The target was a phosphopantetheine-binding protein from Paenibacillus.

Target sequence: MGNVEQIVLNSYRKVLEDSGRDTNVSLDVVIGRNTGLDSLGLVNLMVEIEEALDITLESVLIEIRQSIMLFELVPLVERALKESMS

Starting nanobody (VHH), numbered sequentially along the chain: QVQLVESGGGLVQAGDSLRLSCAASGRTRRGAFTGWFRQALGKEREFVAVIDRIFSNTYYTDSVKGRFTISRDNAKNTVYLQMNSLKPEDTAVYYCARVRLGVVRGGTSPSDYAYWGQGTQVTVSS

Co-folded model of the target and the binder:
Amino acid sequence: MGNVEQIVLNSYRKVLEDSGRDTNVSLDVVIGRNTGLDSLGLVNLMVEIEEALDITLESVLIEIRQSIMLFELVPLVERALKESMS
Amino acid sequence: QVQLVESGGGLVQAGDSLRLSCAASGRTRRGAFTGWFRQALGKEREFVAVIDRIFSNTYYTDSVKGRFTISRDNAKNTVYLQMNSLKPEDTAVYYCARVRLGVVRGGTSPSDYAYWGQGTQVTVSS
């Protein structure tokens, strides 16, 4: 199952819900203020993902900062998850 | 769920520097924000500085801006407060604190924070 993909999507919906925005979204969105992922939104998204997977995203944060589209986070989170399993 | 222990306090003279440490154990990934607060004798606990655990964004109260620096070392699960150019009015017990899960910003009020250390005394003589 695309478990990481679903976790990223669910975490994003949680960030949107907490900020009073519509949660009918996909991962095919630009990371930015208009999609609820300004600086604070992105911090909150990282925290939600870390808590959902019980991992740290520290090793991939630079690449996360360079991402343009939200779906780009999926392979980065997958890499961080694999690193936590070693 | 998160345990915090401060260290690095002491007695120094005005103009000196100290570095405080806040070591975290337990669920060290809980909470996005770690703050430093201080309490002088007879006063309420007041905000000093805050750092986010993800991107290291920082914010300082005006009276310490330019003199104090908050930083973090995630490998050691430790947040630091470097205090330069210390003044007698900086004398206080210094506490580190962390927000609980679900708090979306590090606030300047003690009520925003759920986990607290025991405190470390800083005394600055003139």

All structures and binding outcomes here were computed, not measured.

## Trial 1: R53K/I54L

In the binder's CDR2, R53 formed a salt bridge with target E50, and I54 rested against target V43, M46, V47 and L61. Compared with the start, R53K/I54L was predicted to reduce affinity. No reliable pose emerged, so poorer reach or fit could only be guessed at. The starting sequence remained the working design.

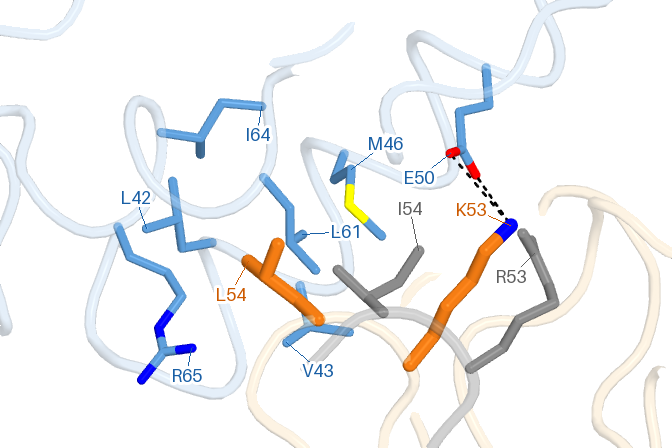
I54L and R53K, with old side chains in gray, new ones in orange, and target L42, V43, M46, E50, L61, I64 and R65 in blue. The close-ups each come from a single predicted structure, whose polar contacts are dashed; the text follows the consensus of the predictions, so the two can differ.

## Trial 2: A32L/F55E

A32 in CDR1 grazed target V43 and V47, while F55 in CDR2 lay against target L42, V43, M46, L61 and R65. With A32L/F55E, the nanobody ended up with worse predicted binding. Its placement was uncertain, but a carboxylate would plausibly be costly to bury on such a nonpolar patch.

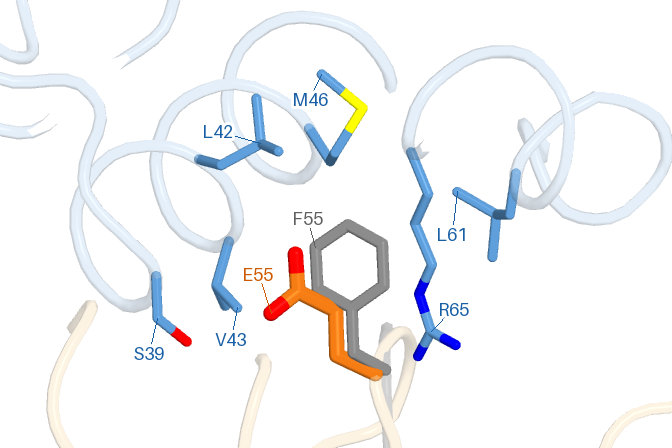
F55E laid onto the earlier design's pose, near target L42, V43, M46, L61 and R65.

## Trial 3: R30Q/F55Y

R30 in CDR1 made a salt bridge with target E51, and binder F55 covered the nonpolar patch. Applying R30Q/F55Y yielded a looser binder in the prediction, with no dependable pose. Either the lost charge or the added hydroxyl could have been responsible.

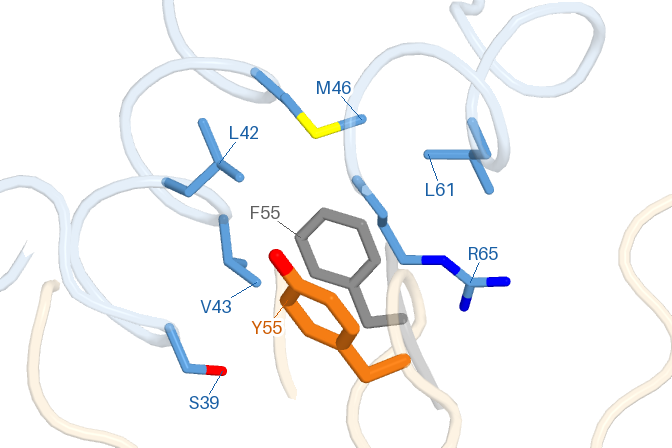
F55Y beside target S39, L42, V43, M46, L61 and R65.

## Trial 4: F55Y/L101F

The same tyrosine mutation was paired with a change at CDR3 residue L101, which leaned on target E51. The takeaway for F55Y/L101F was that predicted binding deteriorated. New contacts could not be assigned. The shared tyrosine was a suspect, although neither trial isolated it.

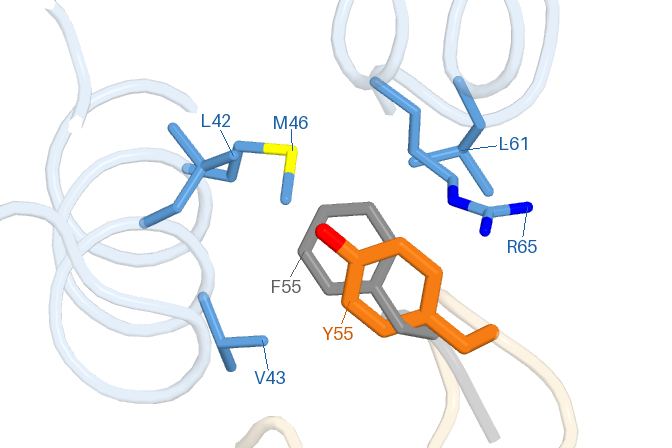
F55Y with target L42, V43, M46, L61 and R65.

## Trial 5: L101P/V103I

In CDR3, L101 lay against target E51, and V103 only brushed target N44. L101P/V103I was predicted to enhance affinity greatly and became the working design.

P101 kept the E51 contact, while I103 packed against target K14, V15, D18, N44 and E48 and made a backbone hydrogen bond to E48. Binder R105 gained a salt bridge with target D18, though binder F55 and V104 lost packing against target M46 and N44, respectively. The larger isoleucine probably filled space between target helices, and proline may have steadied the loop.

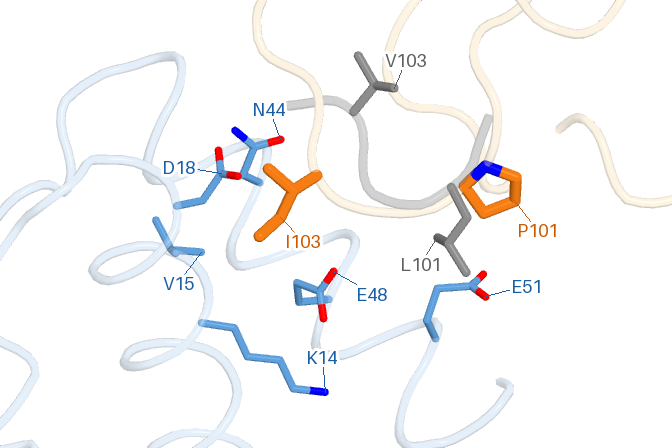
V103I and L101P near target K14, V15, D18, N44, E48 and E51, with the old binder laid onto the new pose.

## Trial 6: R30V/I54M

Binder R30 now formed salt bridges with target E51 and D54, and binder I54 contacted target V43, M46 and L61. With R30V/I54M, modelled binding ended up far worse, and the pose was unresolved. Valine could not pair with the acids, and flexible methionine may have fitted less snugly than branched isoleucine.

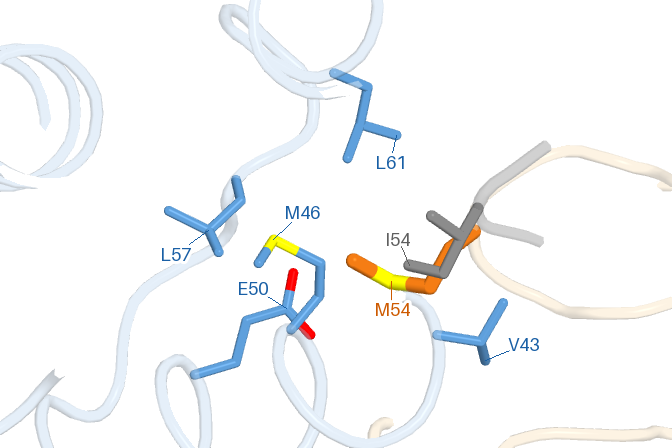
I54M among target V43, M46, E50, L57 and L61.

## Trial 7: N57V/R105K

N57 in CDR2 hydrogen-bonded to target S39, and R105 in CDR3 paired with target D18. N57V/R105K yielded a binder predicted to be about equivalent to the working design and was not carried forward. V57 only skimmed S39, while K105 kept the salt bridge and added a hydrogen bond to the D18 backbone. The S39 bond seemed dispensable, unless lysine offset its loss.

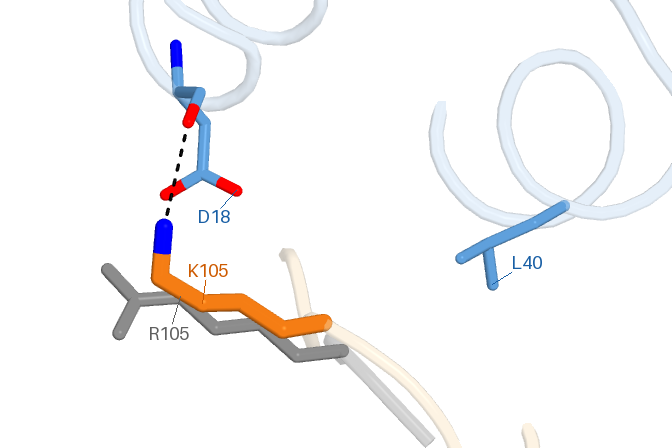
R105K near target D18 and L40.

## Trial 8: R100F/D112E

Neither R100 nor D112, both in CDR3, touched the target consistently. The takeaway for R100F/D112E was that predicted binding improved, and both mutations were kept.

The new residues also made no lasting target contact. Elsewhere, binder F33 gained packing against target V43, and binder F55 against target M46 and L61, while binder R30 lost its salt bridge to target D54. Direct contacts at the mutated sites did not explain the gain, which may have come through loop shape.

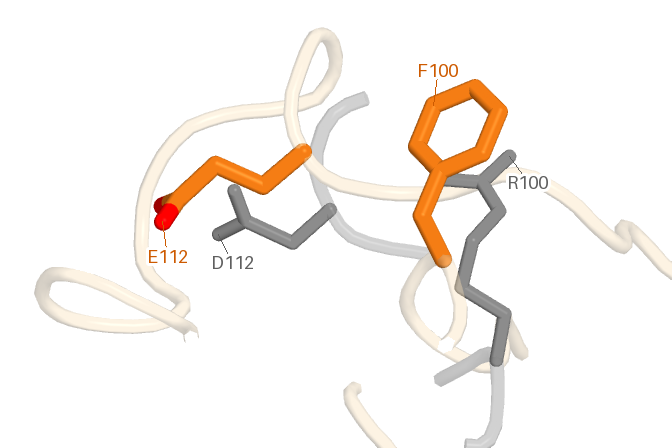
R100F and D112E, with no target residue close enough to be drawn.

## Trial 9: I54L/G102K

Binder I54 sat against target V43, M46, V47 and L61, and G102 in CDR3 lightly touched target N44, E48 and E51. I54L/G102K was predicted to reduce affinity sharply.

L54 left V47 and reached target L42, I64 and R65, while K102 only grazed N44. Binder R30 gained salt bridges, but binder F33 and F55 lost the packing acquired in trial 8. Leucine's different branching may have disturbed those aromatic neighbours.

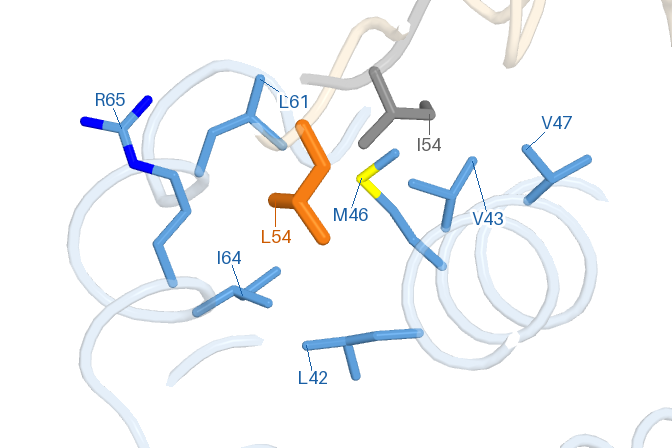
I54L among target L42, V43, M46, V47, L61, I64 and R65.

## Trial 10: R53K/R105Y

Binder R53 paired with target E50, whereas binder R105 at this stage only brushed target D18 and L40. With R53K/R105Y, predicted binding ended up much worse. Y105 settled against L40, but K53 lost the salt bridge, and binder F33, F55 and I103 each shed some packing. Lysine perhaps lacked the reach and hydrogen-bond geometry of arginine at position 53.

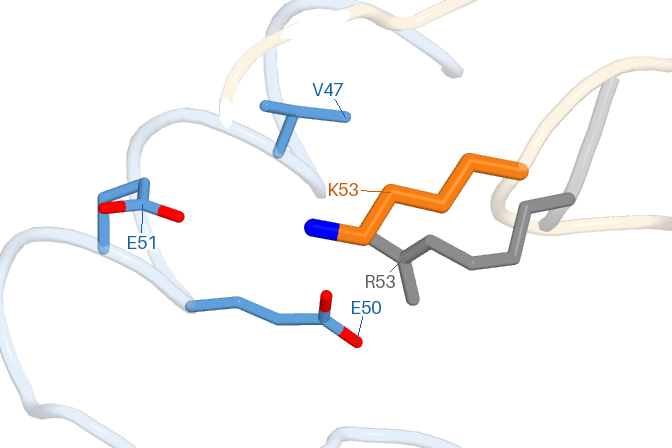
R53K beside target V47, E50 and E51.

## Trial 11: F55R/P101R

Binder F55 covered the nonpolar patch and made a backbone hydrogen bond to target R65, while binder P101 just reached target E51. F55R/P101R yielded a far looser binder in the model, without a trustworthy pose. A positive charge on a hydrophobic surface beside target R65 was probably unfavorable, and removing proline may have loosened CDR3.

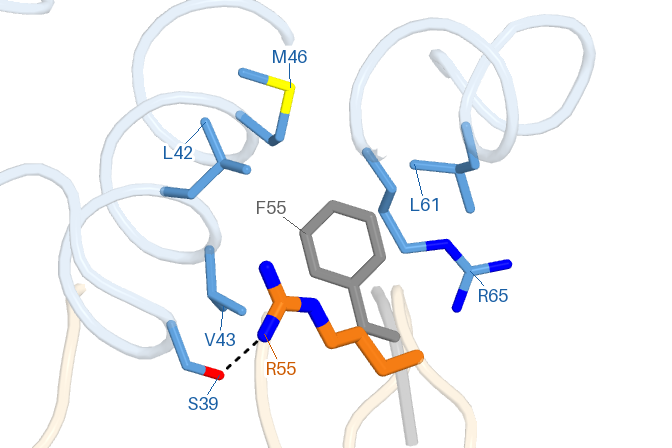
F55R near target S39, L42, V43, M46, L61 and R65.

## Trial 12: I54V/V104N

Binder I54 contacted target V43, M46, V47 and L61, and the backbone of V104 in CDR3 hydrogen-bonded to target N44. The takeaway for I54V/V104N was a steep fall in predicted binding. The complex was too uncertain to show why, although both mutations removed nonpolar surface.

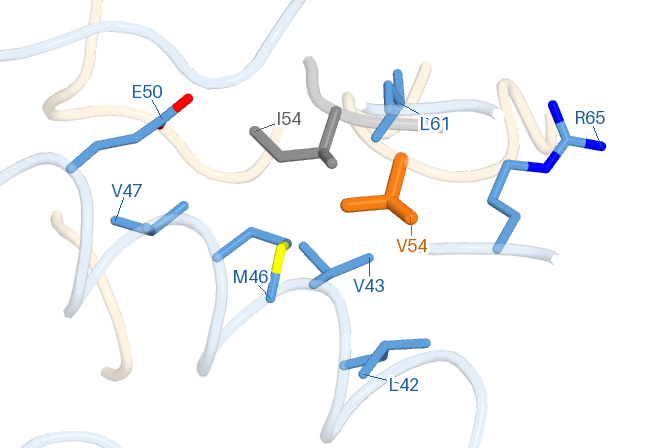
I54V with target V43, M46, V47 and L61 among its neighbours.

## Trial 13: F55Q/G106N

Binder F55 spanned target L42, V43, M46, L61 and R65, and G106 in CDR3 skimmed target L40. F55Q/G106N was predicted to reduce affinity substantially. Q55 retained packing only against V43, N106 found no stable partner, and binder I54 lost target V47. A new salt bridge between binder R30 and target E51 apparently could not make up for these losses.

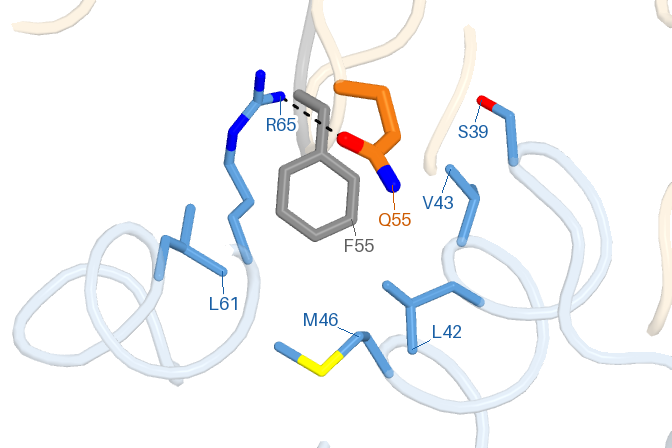
F55Q beside target S39, L42, V43, M46, L61 and R65.

## Trial 14: G107V/T108D

G107 and T108 in CDR3 had no persistent target contacts. With G107V/T108D, the nanobody ended up with better predicted binding and became the working design.

V107 just touched target L40, and D108 still lacked a steady partner. Binder R30 gained a salt bridge with target D54 and a hydrogen bond to the backbone of target I55. Binder P101 packed against target E51, while binder I54 lost target V47. The benefit therefore looked indirect, perhaps a change in how the loops were seated.

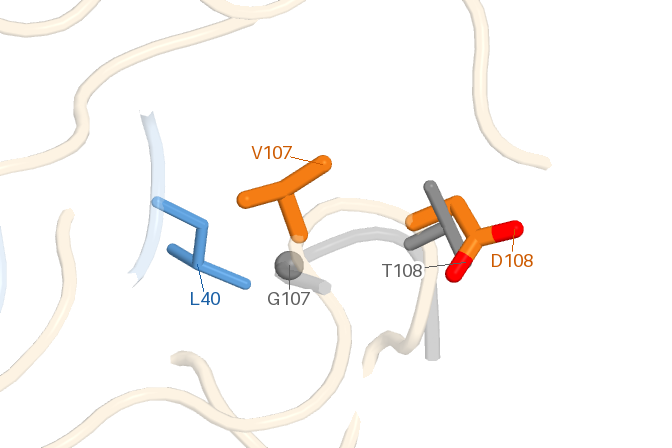
G107V and T108D with target L40.

## Trial 15: F55L/P101S

Binder F55 lay against target L42, V43, M46 and R65, and binder P101 against target E51. F55L/P101S yielded a binder predicted to be looser. S101 kept its packing and added a hydrogen bond to E51, while L55 contacted target S39, L42 and V43 but no longer M46 or R65. Hydrophobicity without the ring's reach seemed insufficient, though losing proline could also have mattered.

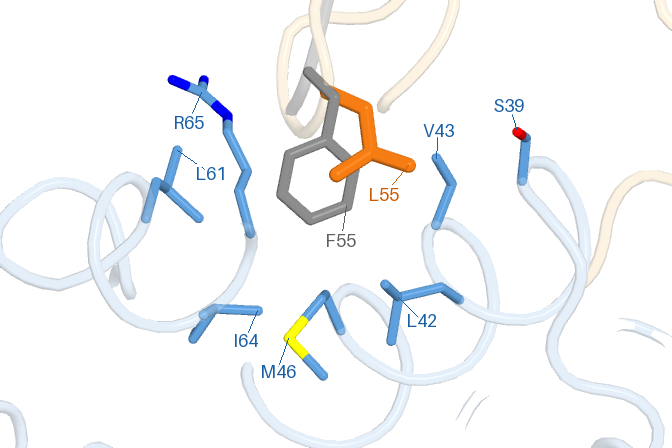
F55L among target S39, L42, V43, M46, L61, I64 and R65.

## Trial 16: F55N/R105L

Binder F55 occupied the nonpolar patch, and binder R105 packed against target D18 in a salt bridge. The takeaway for F55N/R105L was that computed binding deteriorated severely. No credible pose was found. Both changes were plausible mismatches, setting a small amide against hydrophobic residues and a hydrocarbon against an acid.

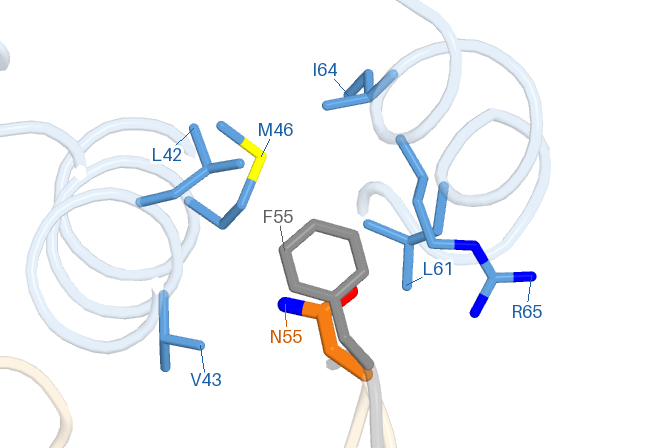
F55N laid onto the earlier design's pose, near target L42, V43, M46, L61, I64 and R65.

## Trial 17: R53K/I103E

Binder R53 paired with target E50, and binder I103 nestled among target K14, V15, D18, N44 and E48. R53K/I103E was predicted to reduce affinity greatly, and the binder could not be placed reliably. Glutamate may have been repelled by D18 and E48, although R53K had also appeared in two earlier losses.

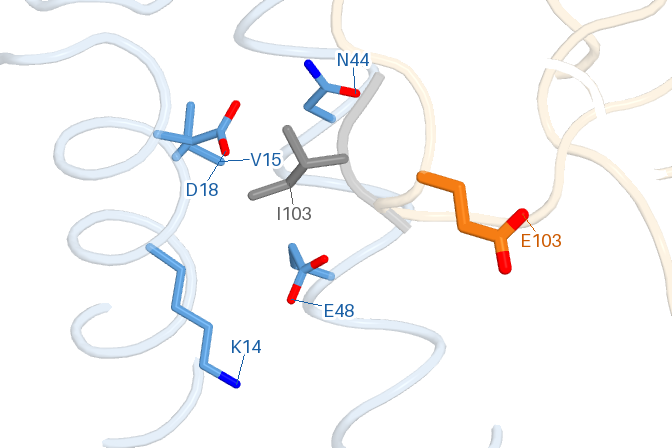
I103E laid onto the earlier design's pose, near target K14, V15, D18, N44 and E48.

## Trial 18: F55Y/G102K

Binder F55 contacted target L42, V43, M46 and R65, while binder G102 grazed target N44, V47 and E48. With F55Y/G102K, modelled binding ended up far worse.

The pose shifted, and Y55 traded target M46 for S39. K102 formed salt bridges with target D18 and E48, but binder I103 lost its packing against target K14, V15 and D18. The new charge pairs seemed to come at the expense of more valuable packing.

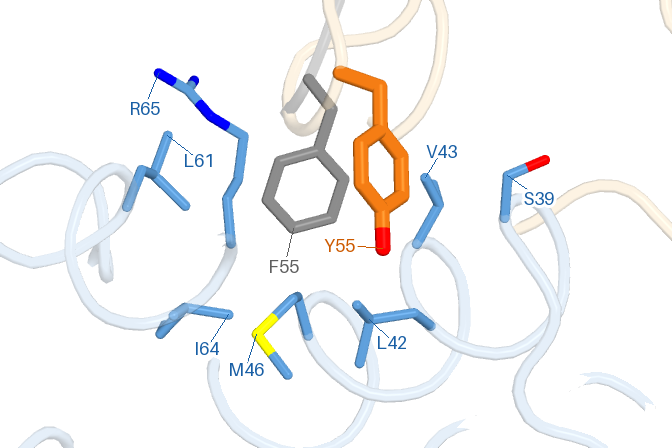
F55Y beside target S39, L42, V43, M46, L61, I64 and R65.

## Trial 19: I54V/R105N

Binder I54 rested on target V43, M46 and L61, and binder R105 paired with target D18. I54V/R105N yielded a looser binder in the prediction. V54 kept the same partners, N105 replaced the salt bridge with a hydrogen bond, and binder R30 lost its bond to the backbone of target I55. Reduced bulk, lost charge or both could have accounted for the decline.

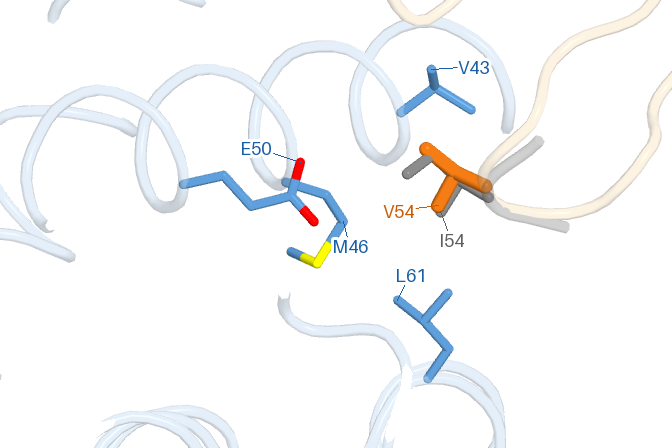
I54V near target V43, M46, E50 and L61.

## The final design and what the target favors

The best design came from trial 14 and carried R100F/L101P/V103I/G107V/T108D/D112E. It was predicted to bind far better than the start, with a confidently modelled interface.

Final sequence: QVQLVESGGGLVQAGDSLRLSCAASGRTRRGAFTGWFRQALGKEREFVAVIDRIFSNTYYTDSVKGRFTISRDNAKNTVYLQMNSLKPEDTAVYYCARVFPGIVRGVDSPSEYAYWGQGTQVTVSS

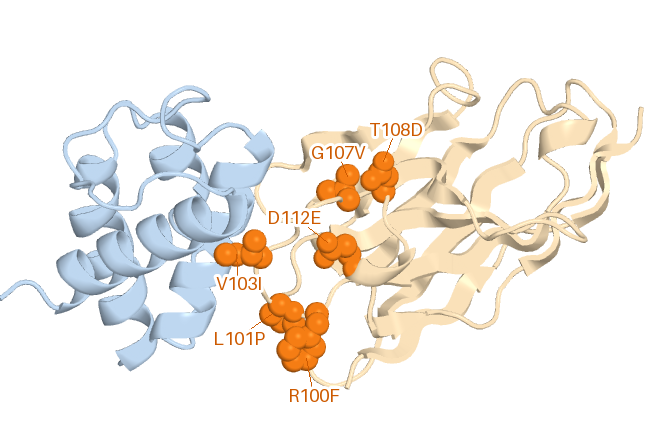
The whole final complex, with the target in pale blue, the binder in pale orange and side chains that differ from the start as orange spheres.

Because mutations came in pairs, preferences at single positions remained inferences. The predictions favored a hydrophobic core of binder F33, I54 and F55 over target L40, L42, V43, M46 and L61. They also favored a second nonpolar anchor, binder I103, among target K14, V15, D18, N44 and E48, preceded in the loop by proline and glycine. R100F/D112E and G107V/T108D appeared to help indirectly.

Around these anchors, the predictions favored positive binder residues facing target acids: R29 with E51, R30 with E51 and D54, R53 with E50, and R105 with D18. Lysine appeared acceptable at binder position 105, whereas every variant with lysine at 53 fared worse.

The predictions argued against replacing binder I54 or F55, even with close relatives, and against putting lysine at 102 or an acid at 103, or removing the positive charge at 30 or 105. Extra salt bridges did not rescue predicted binding in variants that gave up packing at either anchor.